Minibinder substitutions against a Campylobacter invasion antigen D domain protein

Target, a Campylobacter invasion antigen D C-terminal domain-containing protein from Campylobacterales: MELRDLVLSTLEELDDRIEREDEIKEKIAALEDEDRRRQQQAAQKAQDVEKSALPVVRSDDEIAFLKHTKERLQTLFEGLKSSEIKDPEAKLELTLKYLQLLLAQVDERVHEVKESNR

Starting binder, 87 residues: MSRIREMLRILQKLRRAALRAIEILERRLHRREDDDDDDDDDDTSRALAAAARSVSFLRSLIALLQIILYVIESLIRILERMLRRQS

Predicted complex (target, then binder):
Amino acid sequence: MELRDLVLSTLEELDDRIEREDEIKEKIAALEDEDRRRQQQAAQKAQDVEKSALPVVRSDDEIAFLKHTKERLQTLFEGLKSSEIKDPEAKLELTLKYLQLLLAQVDERVHEVKESNR
Amino acid sequence: MSRIREMLRILQKLRRAALRAIEILERRLHRREDDDDDDDDDDTSRALAAAARSVSFLRSLIALLQIILYVIESLIRILERMLRRQS
Repeated sequence: MELRDLVLSTLEELDDRIEREDEIKEKIAALEDEDRRRQQQAAQKAQDVEKSALPVVRSDDEIAFLKHTKERLQTLFEGLKSSEIKDPEAKLELTLKYLQLLLAQVDERVHEVKESNR
Repeated sequence: MSRIREMLRILQKLRRAALRAIEILERRLHRREDDDDDDDDDDTSRALAAAARSVSFLRSLIALLQIILYVIESLIRILERMLRRQS
């Protein structure tokens, strides 16, 4: 009984802090938009001056990964805000499963970055 | 409750993984920033664009990991408070 109230109360605190994370997401999105604009300019210049010098495919893969990871984070936050799961432990368990999946994907990418050495 | 303890165990593993991932990326970011003091900055615009793109990606990935770490740490605090109330 009190355990359930503690879980729900703390999830409300987490929800409030997740709203603050929306500001961080906006900053990440702005950085991605800036990078996308520069990539379009660089690709256009590469077509005019040098056409195969830029690893455009790598840039698209990086942006796609960041977008997919951001979208998964948004799904996590919406799951935390959703009231369709009433059991607090079930909500925590679902959140944990999403975190495991999300972190596994990010960790795999980090490993690729570490091994690229380029 | 063994479920709470199990969730804490998994979260501690995830926390360590996130911290290690951040450390790896920060060392890579630091290495690239150290290369900035090359006196021959008059390199081609391609080299500058590639370096800026790489830094932007690393910083975005670190920011995402920091959000993930924040969520993990918040869940750990929740579960630790739940265990304390059982005592």

The site was a long, mostly helical surface with many nonpolar side chains. Binder helix 1 lay along target L92 to K114, while helix 3 reached from target E62 and L66 past F77 to L6. All structures and binding outcomes here were computational estimates, and none was measured. Each round placed substitutions, always in the binder, on the best design so far, called the parent sequence.

Round 1 made A18→W + V71→N. In helix 1, A18 had rested against target L103, and in helix 3, V71 against target F77 and L99. The pair was predicted to underperform the parent sequence by a wide margin, and no reliable complex emerged. Tryptophan may have been too bulky, or asparagine too polar for its oily neighbours.

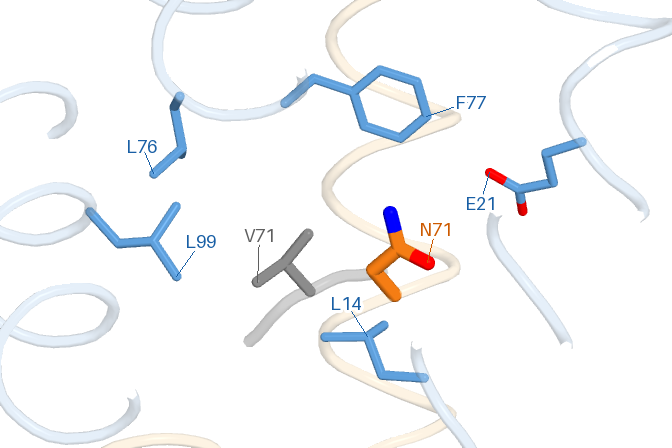
V71→N near target F77 and L99, with the old side chain gray, the new one orange and target residues blue. Only one of the repeated predictions is pictured each time, with dashes for its possible hydrogen bonds; a bond that most other predictions lack is treated as absent in the text.

Round 2 made R28→E + R53→K. R28, in helix 1, had hydrogen-bonded to the backbone of target V113 and K114, while loop residue R53 only grazed target S59 and E62, among others. With these applied, predicted binding went down. E28 bonded to target N117 instead, and K53 met target L31 and S59. Glutamate cannot donate hydrogen bonds to backbone carbonyls as arginine can, a plausible cost.

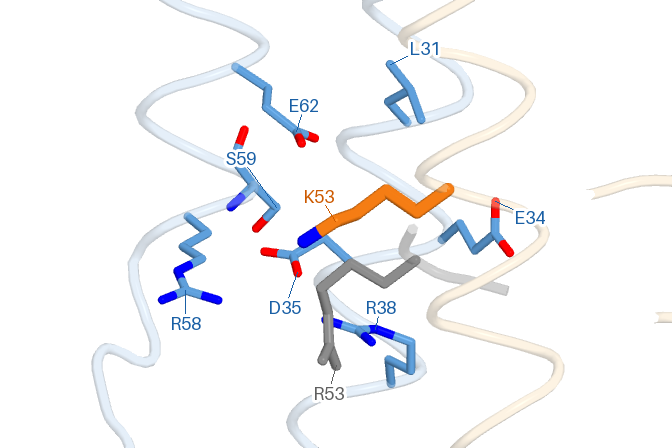
R53→K near target L31, S59 and E62.

Round 3 made L25→A + R28→F in helix 1. L25 had covered target V110 and V113, next to the backbone bonds made by R28. For binding, the pair was predicted to be highly detrimental. No dependable pose was found, perhaps because this end of the helix gave up both nonpolar bulk and hydrogen bonding.

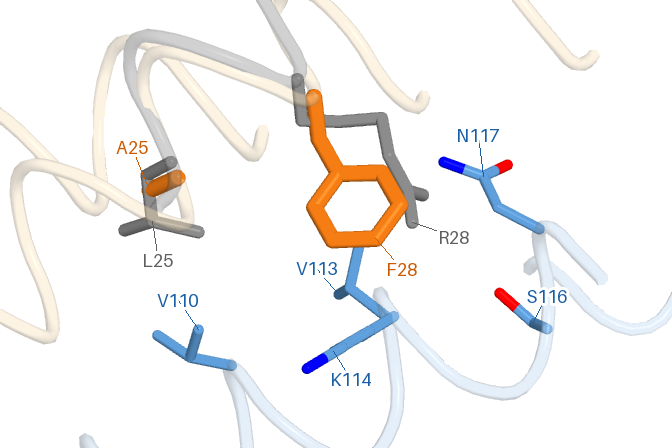
L25→A + R28→F near target V110, V113 and K114.

Round 4 made L58→S + Y70→W in helix 3. L58 had only brushed target V113, and Y70 had lain against target R17 and hydrogen-bonded to it. The variant matched the parent sequence in predicted binding and was not kept. S58 stayed marginal, while W70 lost the bond but spanned target L14 and R17, possibly an even trade.

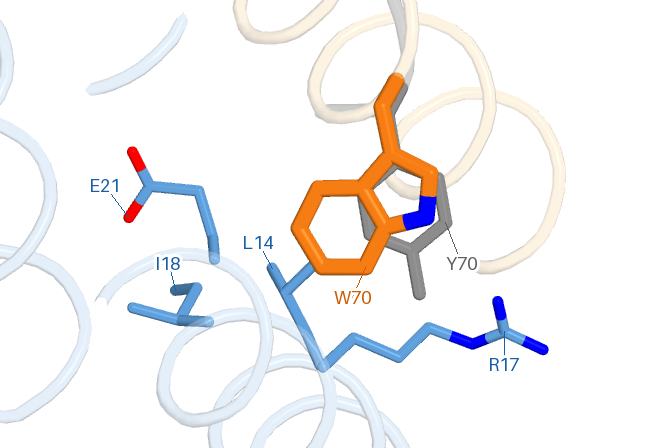
Y70→W near target L14 and R17.

Round 5 made L75→M + R85→W in helix 3. L75 had skimmed target L14, L92, T95 and L99, and R85 had leaned on target L6. Predicted binding stayed about flat, so the parent sequence remained. Flexible M75 reached target L92, T95 and L96, and W85 moved to target E2. The closer packing at 75 brought no evident net benefit.

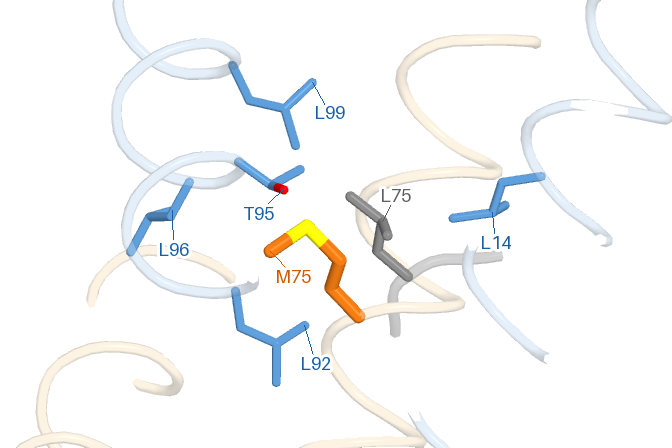
L75→M near target L92, T95 and L96.

Round 6 made A17→L + A18→I in helix 1. Both alanines had faced target L103, A17 only faintly. These substitutions were predicted to be severely detrimental, and the binder could not be placed with confidence. As in round 1, position 18 had grown, which suggested that the helices sat too close here for larger side chains.

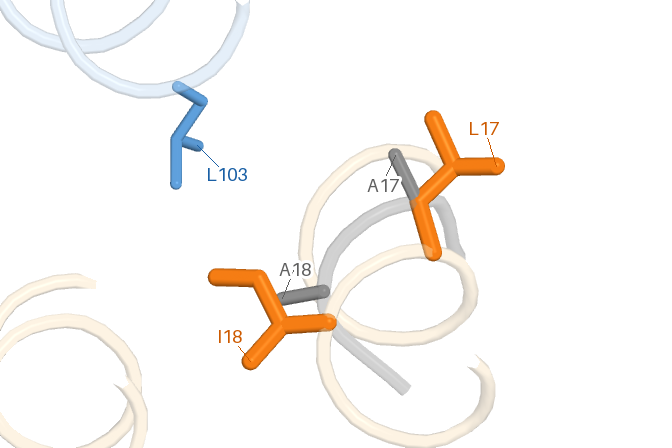
A17→L + A18→I beside target L103.

Round 7 made L14→S + F57→H. Binder L14, in helix 1, had contacted target L99, Q100 and L103, and F57, in helix 3, target E62, L66 and R109. The pair fell far short of the parent sequence in predicted binding, with no trustworthy pose. Both replacements were smaller and more polar, so either could have weakened a nonpolar anchor.

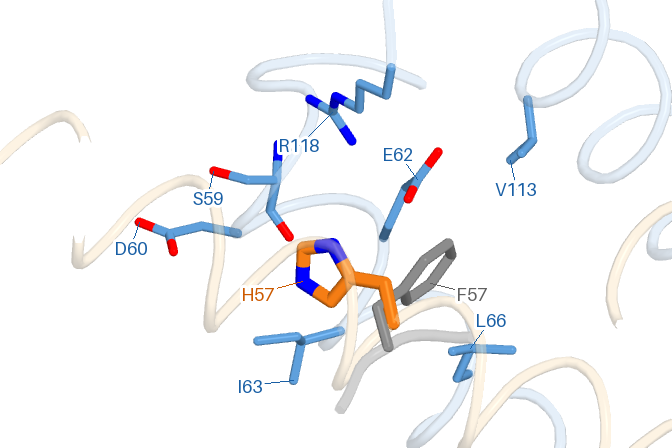
F57→H near target E62 and L66.

Round 8 made I10→F + R46→F. In helix 1, I10 had sat on target L96 and Q100, while R46 in helix 2 scarcely reached target E50 and L54. Predicted binding went down. F10 kept the same partners and F46 found none, but binder L14 lost target L99 and binder R85 lost target L6. The rigid ring at 10 may have disturbed neighbouring packing.

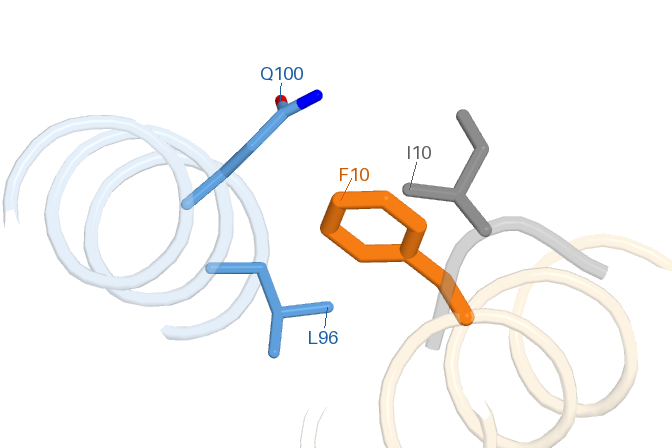
I10→F against target L96 and Q100.

Round 9 made R28→K + F57→V, replacing the arginine bonded to the target backbone at V113 and K114 and the ring over target E62, L66 and R109. The modelled effect on binding was strongly detrimental, and no convincing complex formed. Lysine keeps the charge but lacks arginine's broad bonding head, and valine is short and poorly suited to helices. Either could have mattered.

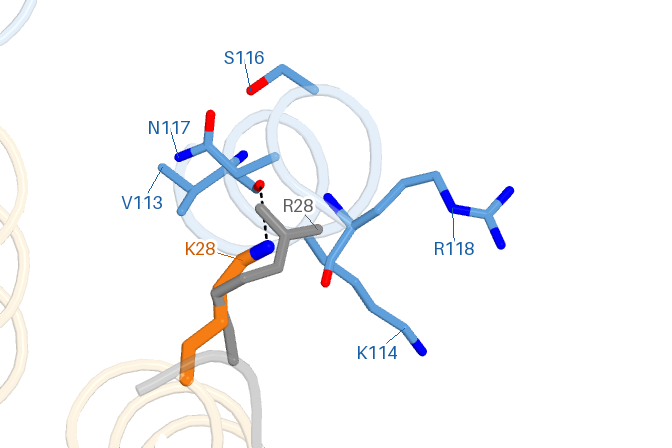
R28→K near target V113 and K114.

Round 10 made R53→Q + L64→E. R53 had been peripheral in the loop, whereas L64 in helix 3 had nestled among target I28, L66, T69 and K70. The variant was predicted to underperform the parent sequence badly, and its placement was uncertain. Burying a carboxylate in that largely nonpolar pocket was the likelier problem, even with target K70 nearby.

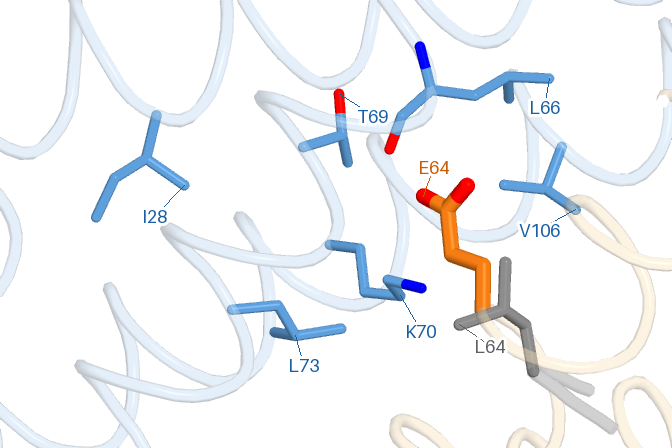
L64→E among target I28, L66, T69 and K70.

Round 11 made A18→E + A52→Y. A18 had contacted target L103, and loop residue A52 had just grazed target R38. Predicted binding dropped sharply. The binder shifted, with Y52 against target D35 and E18 still on target L103 but close to the like-charged target D107. Binder L14 and I24 both lost packing. Repulsion may have added to the crowding suspected with the other replacements at 18.

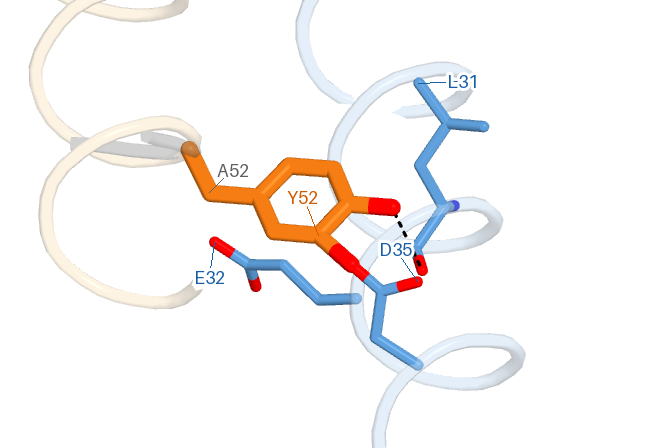
A52→Y near target L31, E32 and D35, with the old binder laid onto the new pose.

Round 12 made S56→Y + F57→Y in helix 3. S56 had hardly reached target L31, D35 and R38, while F57 had covered target E62, L66 and R109. The pair was predicted to be beneficial and became the parent sequence. Y56 settled on target I28 and L66, Y57 retained target E62 and L66, and binder L58 gained target V113, although binder L64 and I67 lost some packing. The added ring probably filled unused space, while tyrosine at 57 preserved the large nonpolar face that histidine and valine lacked. Their separate contributions were not tested.

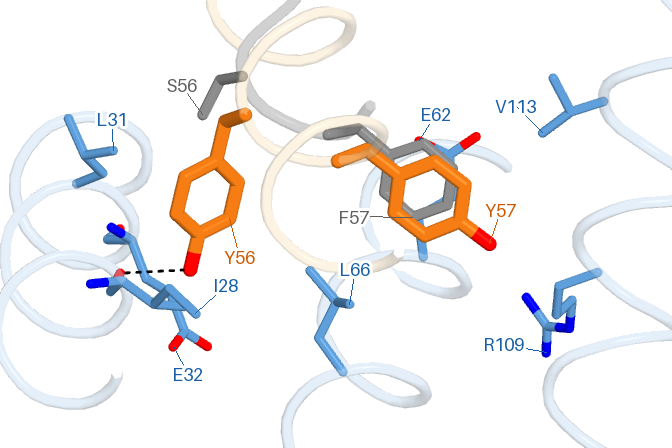
S56→Y + F57→Y near target I28, E62 and L66.

Round 13 made R53→M + I68→N. In the new parent sequence, R53 had touched target S59, and I68 in helix 3 had met target L102. The variant was predicted to underperform it greatly. M53 moved to target I63, N68 lay between target L99 and L102, and binder L61 and I67 lost target L66 and F77, respectively. An amide among leucines has little to bond with, which may explain the decline.

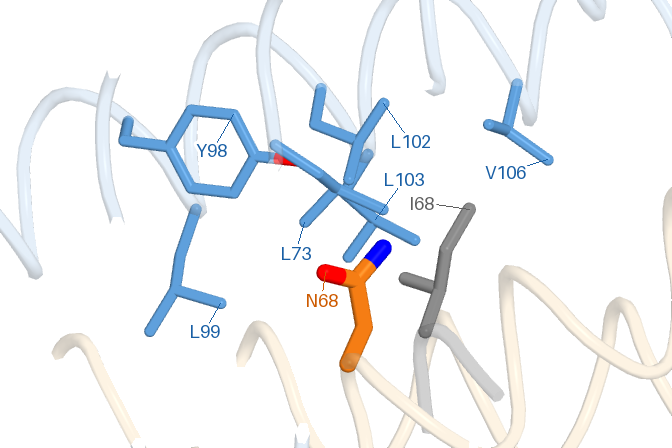
I68→N near target L99 and L102.

Round 14 made A21→L + Q86→V. A21 in helix 1 had faced target V110, and Q86 at the end of helix 3 had brushed target L3. Predicted binding fell. V86 made no lasting contact, and L21 added target D107, but binder I24 and L25 lost contacts with target V110, V113 and K114. The leucine seemed to prop the helices apart.

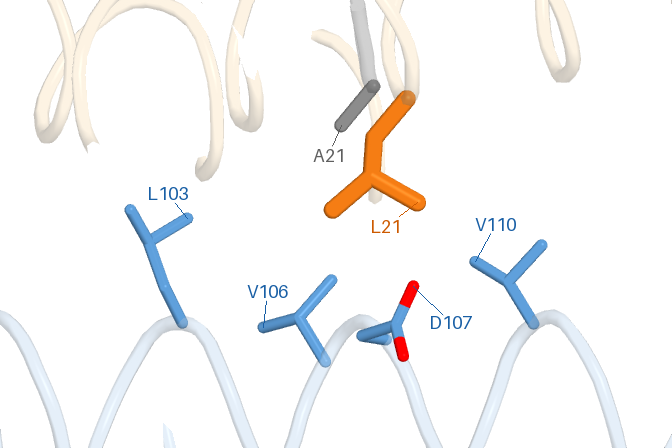
A21→L near target D107 and V110.

Round 15 made A50→E + R53→F. A50 in helix 2 had no consistent target partner, and loop residue R53 had touched target S59. The substitutions were predicted to benefit binding, and both were carried forward. E50 remained off the interface, while F53 lay against target V113 and R118. A flat ring suits both a valine and an arginine's planar head, and lysine, glutamine and methionine offered no such face. That made F53 the likelier contributor, though an indirect effect of E50 was not excluded.

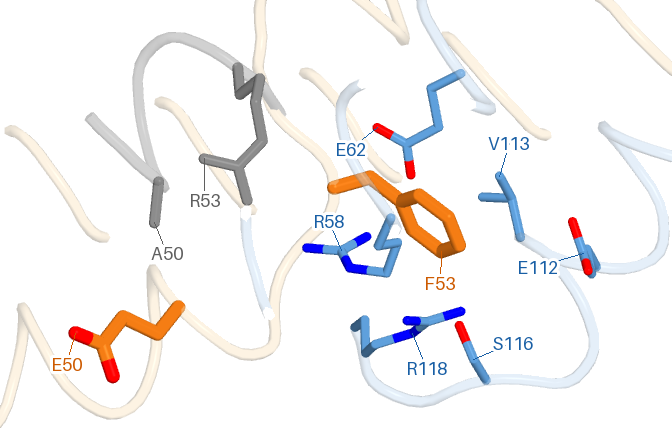
A50→E + R53→F near target V113 and R118, with the old binder laid onto the new pose.

Round 16 made A21→L + I68→M, at residues that had contacted target V110 and L102, respectively. The pair trailed the updated parent sequence by a large predicted margin. M68 spread across target L73, L99, L102 and L103, and L21 across target V106, D107 and V110. Binder I24 and L25 lost the same contacts as in round 14, again suggesting a wedge at 21.

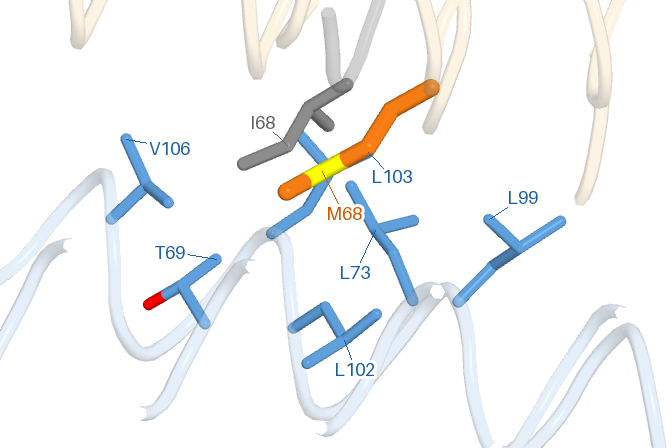
I68→M among target L73, L99, L102 and L103.

Round 17 made L25→A + I68→M. L25 had bridged target V110 and V113, and I68 had rested on target L102. Predicted binding went down steeply. In a shifted pose, M68 reached target L99, L102, L103 and V106, but A25 held only target V110, and binder A21, I24 and R28 each gave up a contact. As in round 3, shortening residue 25 may have unseated this end of helix 1.

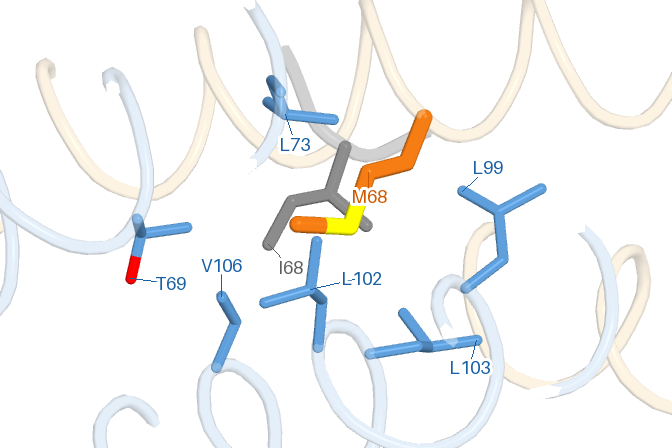
I68→M among target L99, L102, L103 and V106.

Round 18 made D35→R + I68→M. Binder D35, in helix 1, had no stable target contact, and I68 had contacted target L102. The pair was predicted to be roughly neutral and was not adopted. R35 stayed clear of the target, M68 met the same residues as in round 17, and binder Y57 lost a hydrogen bond to target R109. Methionine thus appeared tolerable, pointing to A21→L and L25→A as the main liabilities in the preceding two rounds.

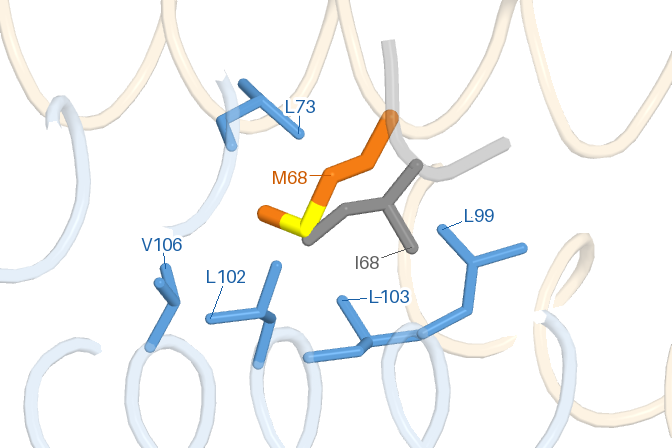
I68→M near target L99, L102, L103 and V106.

The best design carried A50→E + R53→F + S56→Y + F57→Y. It had a confidently modelled interface and was predicted to bind better than the start.

Final binder: MSRIREMLRILQKLRRAALRAIEILERRLHRREDDDDDDDDDDTSRALAEAAFSVYYLRSLIALLQIILYVIESLIRILERMLRRQS

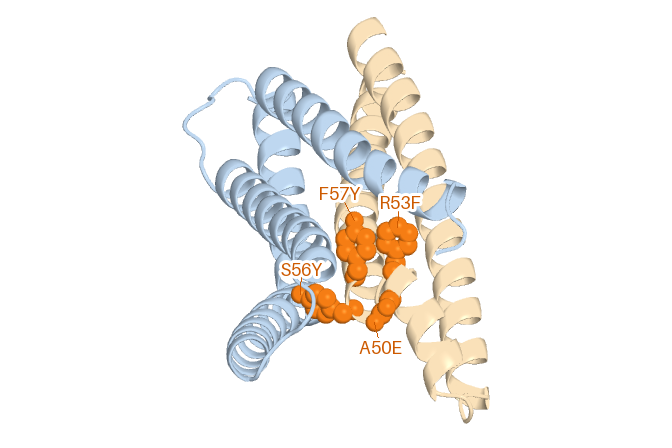
The final complex, with the target pale blue, the binder pale orange and side chains differing from the start as orange spheres.

Because substitutions came in pairs, the preferences at single positions remained inferences. The predictions favored a nonpolar core, with binder L14 on target Q100 and L103, L64 on target T69 and K70, isoleucine or methionine at 68 on target L102, and V71 on target F77 and L99. Along helix 1 they favored alanine at 18 and 21, facing target L103 and V110, followed by leucine at 25 and an arginine at 28 bonding to the target backbone around V113. Salt bridges from binder R3 and R81 to target E93 and E13 persisted but were never tested.

The predicted gains came with aromatic rings around the start of helix 3. In the final model, F53 lay on target V113 and R118, Y56 on target D35, R38 and L66, and Y57 on target E62 and L66 with a hydrogen bond to target R109. The predictions argued against polar or charged residues in the core, extra bulk at 10, 18 or 21, smaller side chains at 25 or 57, and replacing R28.